Mutating a minibinder against the RNA polymerase-binding protein Rnk

The binder covers a surface of Steroidobacteraceae Rnk built from helices, strands and loops, where nonpolar side chains lie among charged and polar ones.

Target sequence: MRDHPIVISEPDARVLRGLLSARATRGHDQEHLEELSLELERAQVLKPEQVAADVVTMHKPLRILDLSNGSRQELTLVGPADANVSARRISVLAPLGTALLGYREGDEVEWLMPGGVRRIRIESVQSAHVGAH

Starting sequence of the 66-residue binder: PEEAIRRLQREHEVPDELMRRIVREYMRFLRRDGVGPEDPDFEEEFAYYASTLMFYIPDQLRKYRQ

All structures and binding outcomes here are computed, and only experiments could confirm them. Each mutant is made from the best design so far and compared with it, and only improvements are carried forward.

1. Problem: Would you keep or drop a binder with glutamate in place of both Ala50 and Pro58, in helix 3? Solution: Keep it; predicted binding improves greatly. Pro58 only grazes target Gln73, whereas Glu58 hydrogen-bonds to it and forms a salt bridge with target Arg88, which gives up binder Glu11. Glu50 rests on target Val85, as alanine does. The new bonds suggest that position 58 matters more, but neither mutation is tested alone.

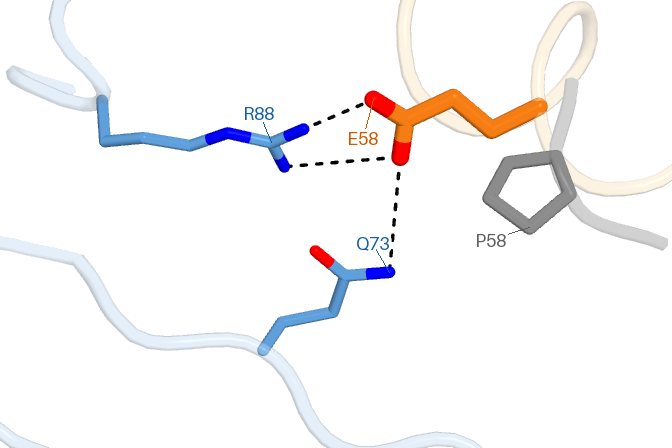
Glutamate in place of Pro58 near target Gln73 and Arg88, with the old side chain gray, the new one orange and target residues blue. Only one of the repeated predictions is pictured each time, with dashes for its possible hydrogen bonds; the text goes by what most predictions agree on, which may be fewer bonds.

2. Problem: True or false: with leucine in place of Glu45 and glutamine in place of Glu58, both in helix 3, the binder no longer binds as well as the best design so far. Solution: False; it is predicted to bind about as well. Leu45 trades salt bridges with target Arg23 and Arg26 for packing on target His28, while escaping the like charge of target Asp29, which may compensate. Gln58 retains the bond to target Gln73 but loses the salt bridge.

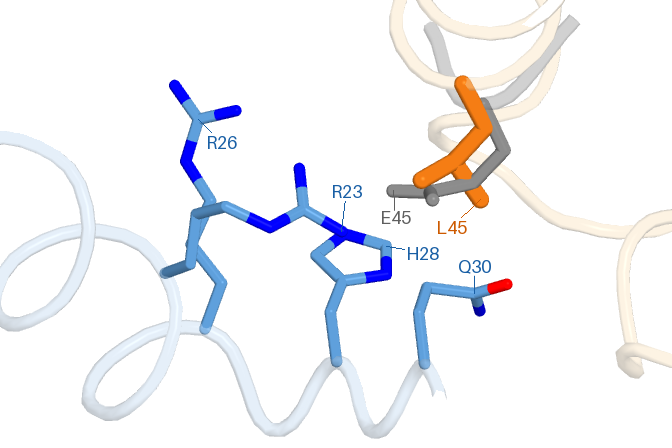
Leucine in place of Glu45, with target Arg23, Arg26, His28 and Gln30.

3. Problem: Does glutamine in place of Asp33, in helix 2, make this binder stickier to the target? Solution: Yes, it is predicted to be stickier, and the mutation is kept. Asp33 sits near the negative charge of target Glu31, while neutral Gln33 lightly brushes target Gln30 and Leu112. Relief of repulsion is a likely reason, and binder Glu44 also gains salt bridges with target Arg23 and Arg26.

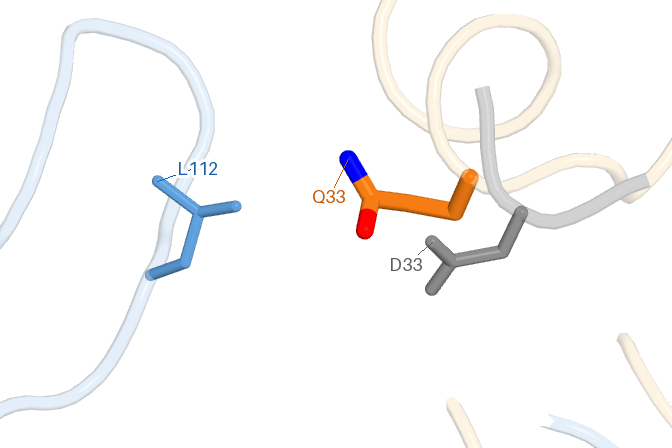
Glutamine in place of Asp33, with target Leu112.

4. Problem: Would you keep or drop the helix 3 mutant with isoleucine in place of Tyr48 and lysine in place of Thr52? Solution: Drop it; predicted binding suffers. Tyr48 lies against target Arg23 and Leu93 and hydrogen-bonds to the arginine, while Ile48 hardly reaches either. Lys52 makes more contact than threonine, bonding to the backbone of target Leu112, but its charge may sit poorly among target Pro95, Trp111 and Met113. Either mutation could be responsible.

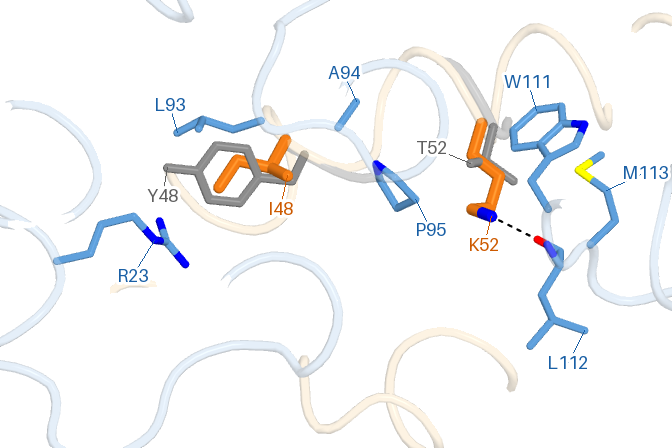
Isoleucine in place of Tyr48 and lysine in place of Thr52, with target residues including Arg23, Leu93, Trp111 and Leu112.

5. Problem: True or false: phenylalanine in place of Met54, in helix 3, weakens binding. Solution: False; modelled binding holds steady. The ring preserves methionine's packing against target Val85 and Arg88 and also reaches target Ser86. Either nonpolar side chain seems to serve.

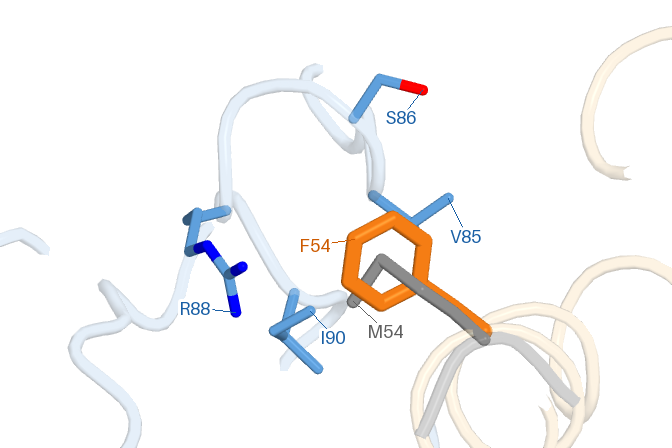
Phenylalanine in place of Met54, with target Val85, Ser86, Arg88 and Ile90.

6. Problem: Does glutamate in place of Met54 make the binder stickier? Solution: No, it is predicted to be less sticky. Glu54 still touches target Val85 and swaps packing on target Arg88 for a salt bridge. Since phenylalanine is tolerated, nonpolar packing appears more valuable here than an extra charge pair.

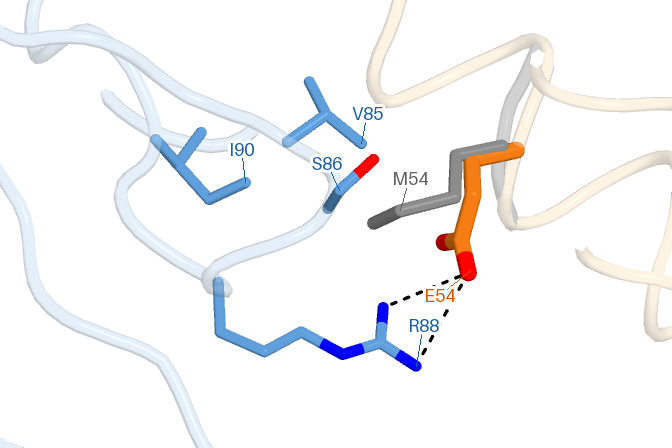
Glutamate in place of Met54, with target Val85, Ser86, Arg88 and Ile90.

7. Problem: Would you keep or drop aspartate in place of Tyr48 together with asparagine in place of Thr52? Solution: Either way; predicted binding hardly shifts, so the best design so far stands. Asp48 replaces tyrosine's hydrogen bond to target Arg23 with a salt bridge, and Asn52 bonds to the backbone of target Leu112. Binder Asp41 and Glu45 lose salt bridges, perhaps cancelling these gains.

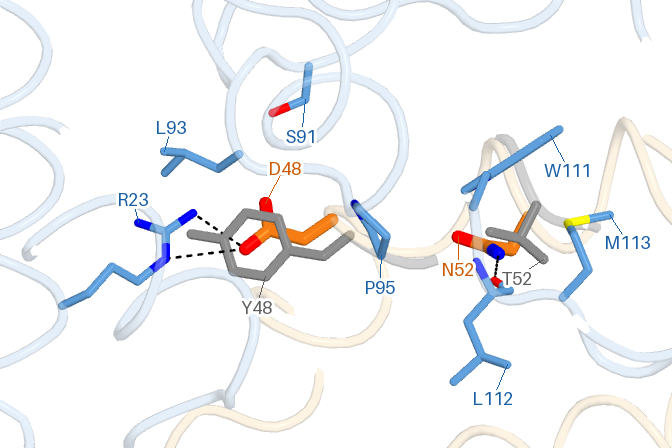
Aspartate in place of Tyr48 and asparagine in place of Thr52, with target residues including Arg23, Leu93, Leu112 and Met113.

8. Problem: True or false: with valine in place of Phe29, in helix 2, the binder no longer binds as well. Solution: True; it is predicted to bind less well. The phenylalanine ring spans target Leu112, Met113 and Pro114. Valine reaches only the proline and is probably too short to cover this nonpolar patch.

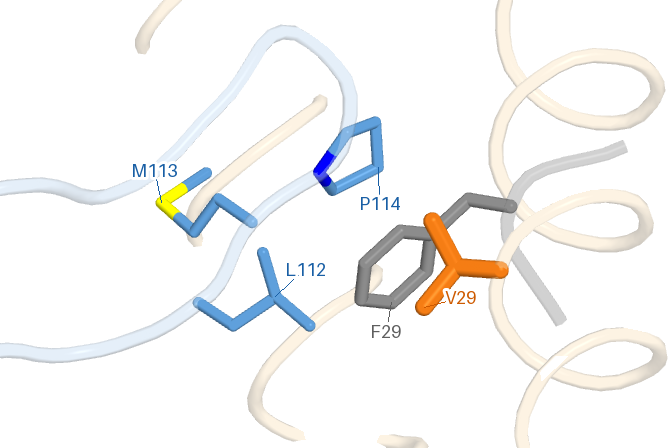
Valine in place of Phe29, with target Leu112, Met113 and Pro114.

9. Problem: Do serine in place of Arg7, in helix 1, and aspartate in place of Phe55, in helix 3, make the binder stickier? Solution: No, it is predicted to be far less sticky. Phe55 nestles against target Gln73, Leu96 and Trp111. Asp55 hydrogen-bonds to the glutamine but loses the leucine and puts a charge against the tryptophan. That is the likelier cause, since Ser7 gives up only a faint contact with target Ser86, though the two effects are not separated.

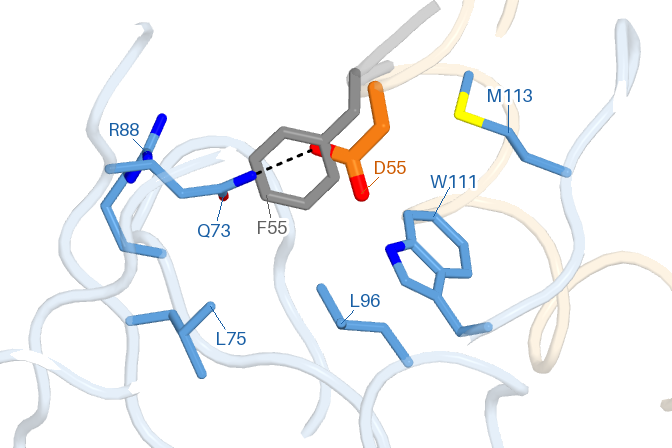
Aspartate in place of Phe55, with target residues including Gln73, Leu96 and Trp111.

10. Problem: Would you keep or drop serine in place of Glu25, in helix 2? Solution: Either way; computed binding is about the same, and Glu25 stays. Both side chains merely skim target Pro114, so there seems little to gain or lose.

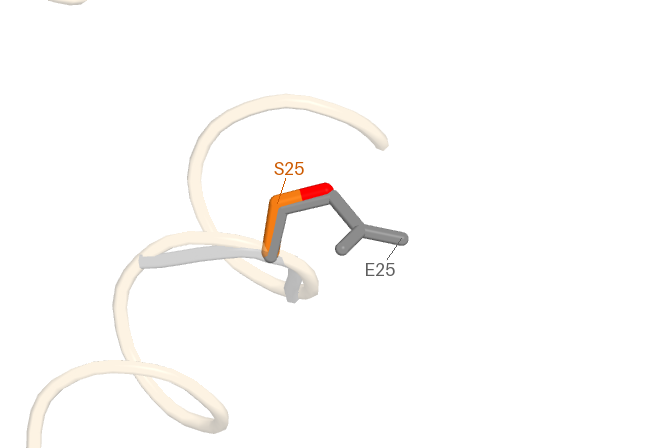
Serine in place of Glu25, with no target residue near enough to draw.

11. Problem: True or false: with valine in place of Tyr56, in helix 3, binding falls below that of the best design so far. Solution: True; predicted binding is weaker. Valine is smaller and less suited to a helix, but both residues lie against target Met113 and Pro114, so the contacts do not explain the loss.

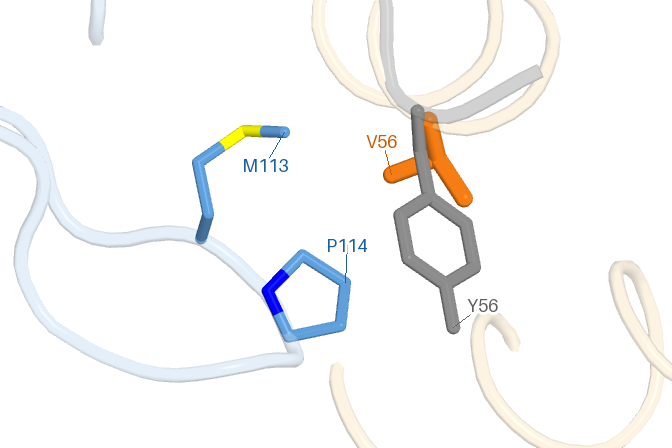
Valine in place of Tyr56, with target Met113 and Pro114.

12. Problem: Do glutamine in place of Asp41, in a loop, and glutamate in place of Ser51, in helix 3, make the binder stickier? Solution: No, it is expected to be less sticky. Gln41 still touches target Arg26 but loses the salt bridge. Ser51 contacts target Ile90, and Glu51 extends further to target Ala94 and Leu96, bonding to the leucine's backbone. Burying its charge may cost more than that bond returns, although either mutation could contribute.

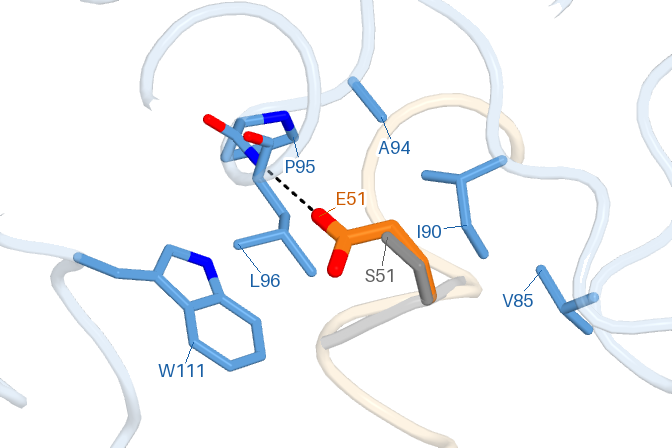
Glutamate in place of Ser51, with target residues including Ile90, Ala94 and Leu96.

13. Problem: Would you keep or drop the mutant with aspartate in place of both Tyr48 and Tyr56? Solution: Either way; predicted binding barely moves, so the pair is not carried forward. Asp48 forms a salt bridge with target Arg23 as binder Glu45 loses its own. Asp56 keeps target Pro114 but leaves target Met113. A ring at position 56 thus seems dispensable in this pairing, and the contacts do not show why valine fares worse.

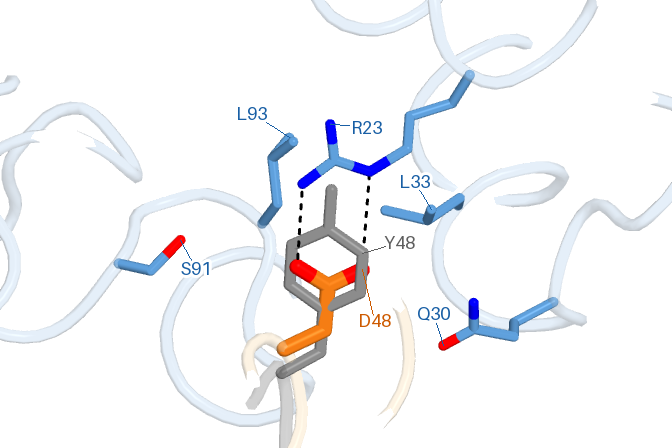
Aspartate in place of Tyr48, with target residues including Arg23, Gln30 and Leu93.

14. Problem: True or false: with lysine in place of Glu45 and aspartate in place of Tyr48, the binder no longer binds as well. Solution: False; it is predicted to bind better, and both mutations are kept. Where Glu45 faces the like charge of target Asp29, Lys45 forms a salt bridge and also lies along target His28 and Gln30. Asp48 pairs with target Arg23, a former partner of Glu45. The earlier Asp48 mutants bring no gain, which suggests that the lysine, or the combination, makes the difference.

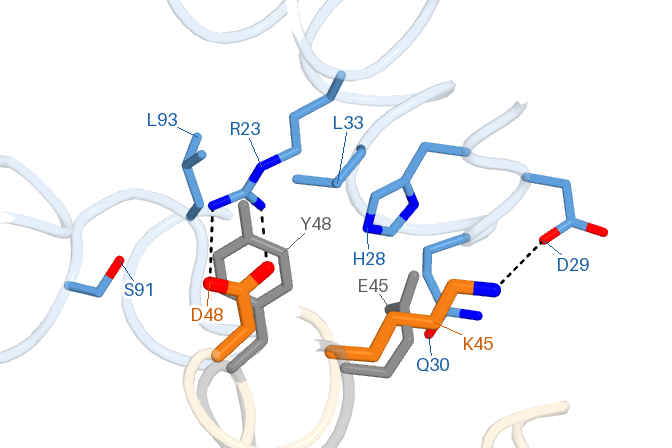
Lysine in place of Glu45 and aspartate in place of Tyr48, with target residues including Arg23, His28, Asp29 and Gln30.

15. Problem: Does glutamine in place of Glu44, in helix 3, make the binder stickier? Solution: No, it is predicted to be about equally sticky. Salt bridges with target Arg23 and Arg26 disappear, but Gln44 still rests on the former and hydrogen-bonds to it. With binder Asp48 also engaging that arginine, this charge may be unnecessary.

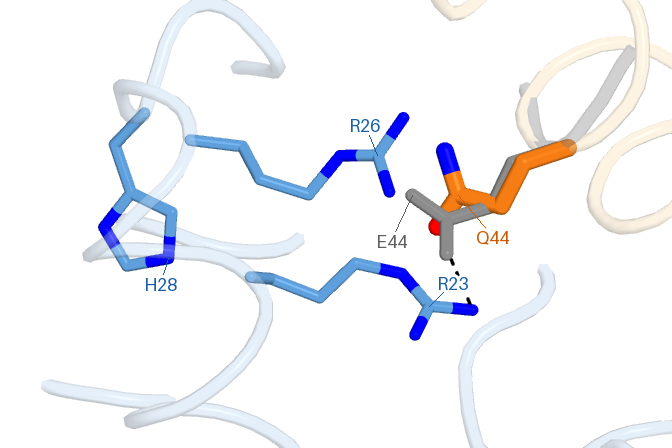
Glutamine in place of Glu44, with target Arg23, Arg26 and His28.

16. Problem: Would you keep or drop threonine in place of Gly34, in a loop, together with tryptophan in place of Asp48? Solution: Drop it; modelled binding suffers. Thr34 adds hydrogen bonds to target Gln30 and the backbone of target Asp29, while Trp48 exchanges a salt bridge for packing against target Arg23, Gln30 and Leu33. Losing the charge pair, or glycine's freedom in the loop, may outweigh the added contacts.

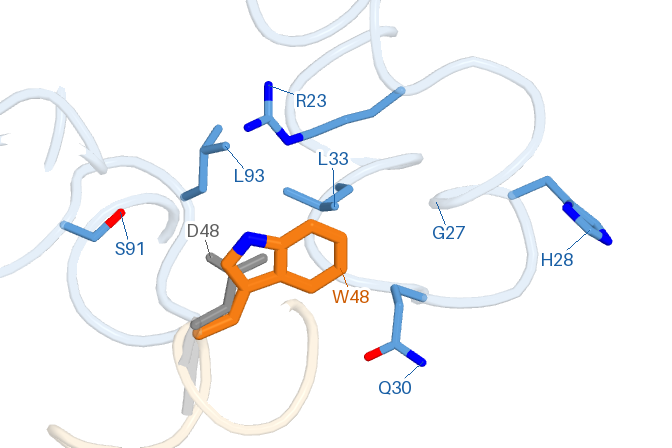
Tryptophan in place of Asp48, with target residues including Arg23, Gln30 and Leu33.

17. Problem: True or false: tryptophan in place of Tyr56 weakens binding. Solution: False; computed binding is about as good. The larger ring keeps tyrosine's contacts with target Met113 and Pro114 and extends to target Gly115, apparently to little effect.

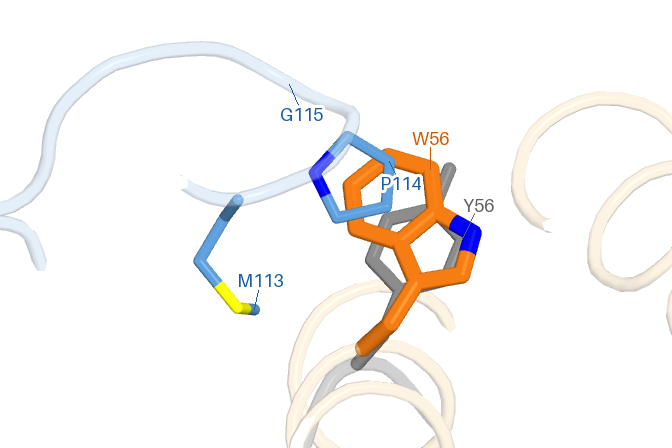
Tryptophan in place of Tyr56, with target Met113, Pro114 and Gly115.

18. Problem: Do proline in place of Phe29 and, over in helix 3, lysine in place of Arg62 make the binder stickier? Solution: No, it is predicted to be far less sticky. Pro29 has no lasting hold on target Leu112, Met113 or Pro114, and proline may also distort helix 2. Lys62 bonds to the backbone of target Asn69, a residue that arginine only grazes. The valine mutant points to position 29 as the likelier cause.

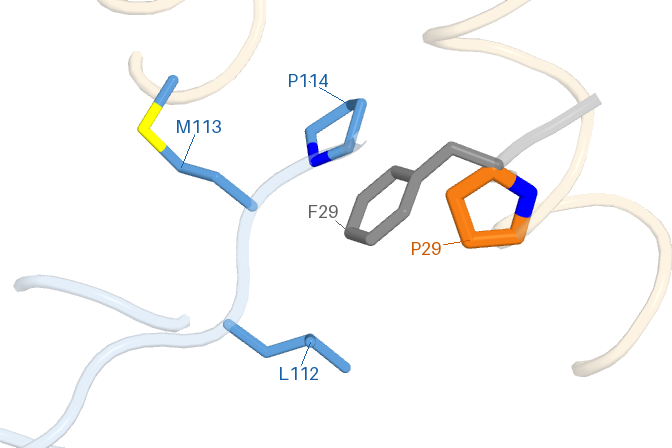
Proline in place of Phe29, with target Leu112, Met113 and Pro114.

19. Problem: Would you keep or drop valine in place of Glu11, in helix 1, together with tyrosine in place of Lys45? Solution: Drop it; predicted binding weakens. Val11 cannot make glutamate's hydrogen bond to target Ser86. Tyr45 keeps target His28 but loses target Gln30 and the salt bridge with target Asp29. Both mutations remove polar interactions, so either could account for the decline.

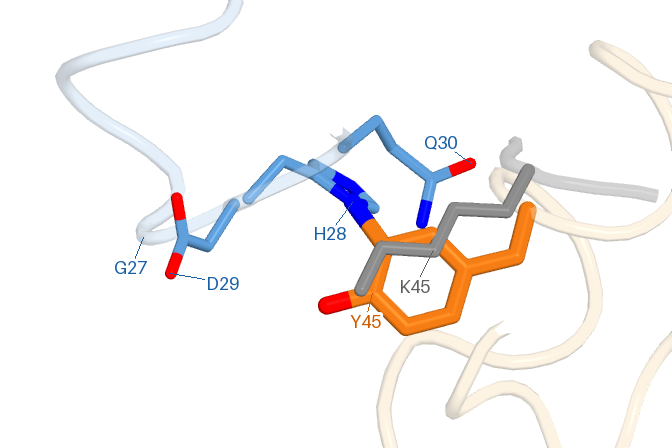
Tyrosine in place of Lys45, with target Gly27, His28, Asp29 and Gln30.

The best design overall is mutant 14, which has a confidently modelled interface and is predicted to bind far better than the start. It carries glutamine in place of Asp33, lysine in place of Glu45, aspartate in place of Tyr48, and glutamate in place of both Ala50 and Pro58.

Final sequence: PEEAIRRLQREHEVPDELMRRIVREYMRFLRRQGVGPEDPDFEEKFADYESTLMFYIEDQLRKYRQ

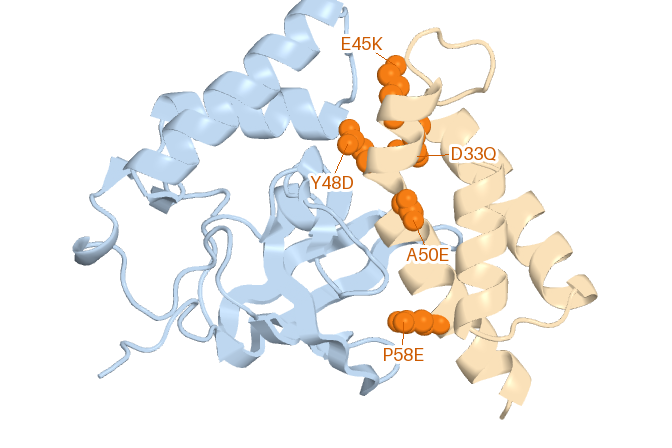
The whole final complex, with the target pale blue, the binder pale orange and side chains that differ from the start as orange spheres.

The predictions favor a binder with large nonpolar side chains at three positions: Phe29 across target Leu112, Met113 and Pro114, Phe55 against target Leu96 and Trp111, and methionine or phenylalanine at 54 beside target Val85. Around these they favor matched charges, though the evidence comes from paired mutations: binder Lys45 with target Asp29, binder Asp48 with target Arg23, and binder Glu58 with target Arg88. At binder position 33, near target Glu31, neutral glutamine is preferred to aspartate, while positions 25 and 44 tolerate the neutral polar replacements tried.

The predictions discourage valine or proline at binder position 29, glutamate at 54 and valine at 56. Less certainly, they discourage charges at 51, 52 and 55, where a new hydrogen bond may not repay the cost of putting a charge against the target's nonpolar surface.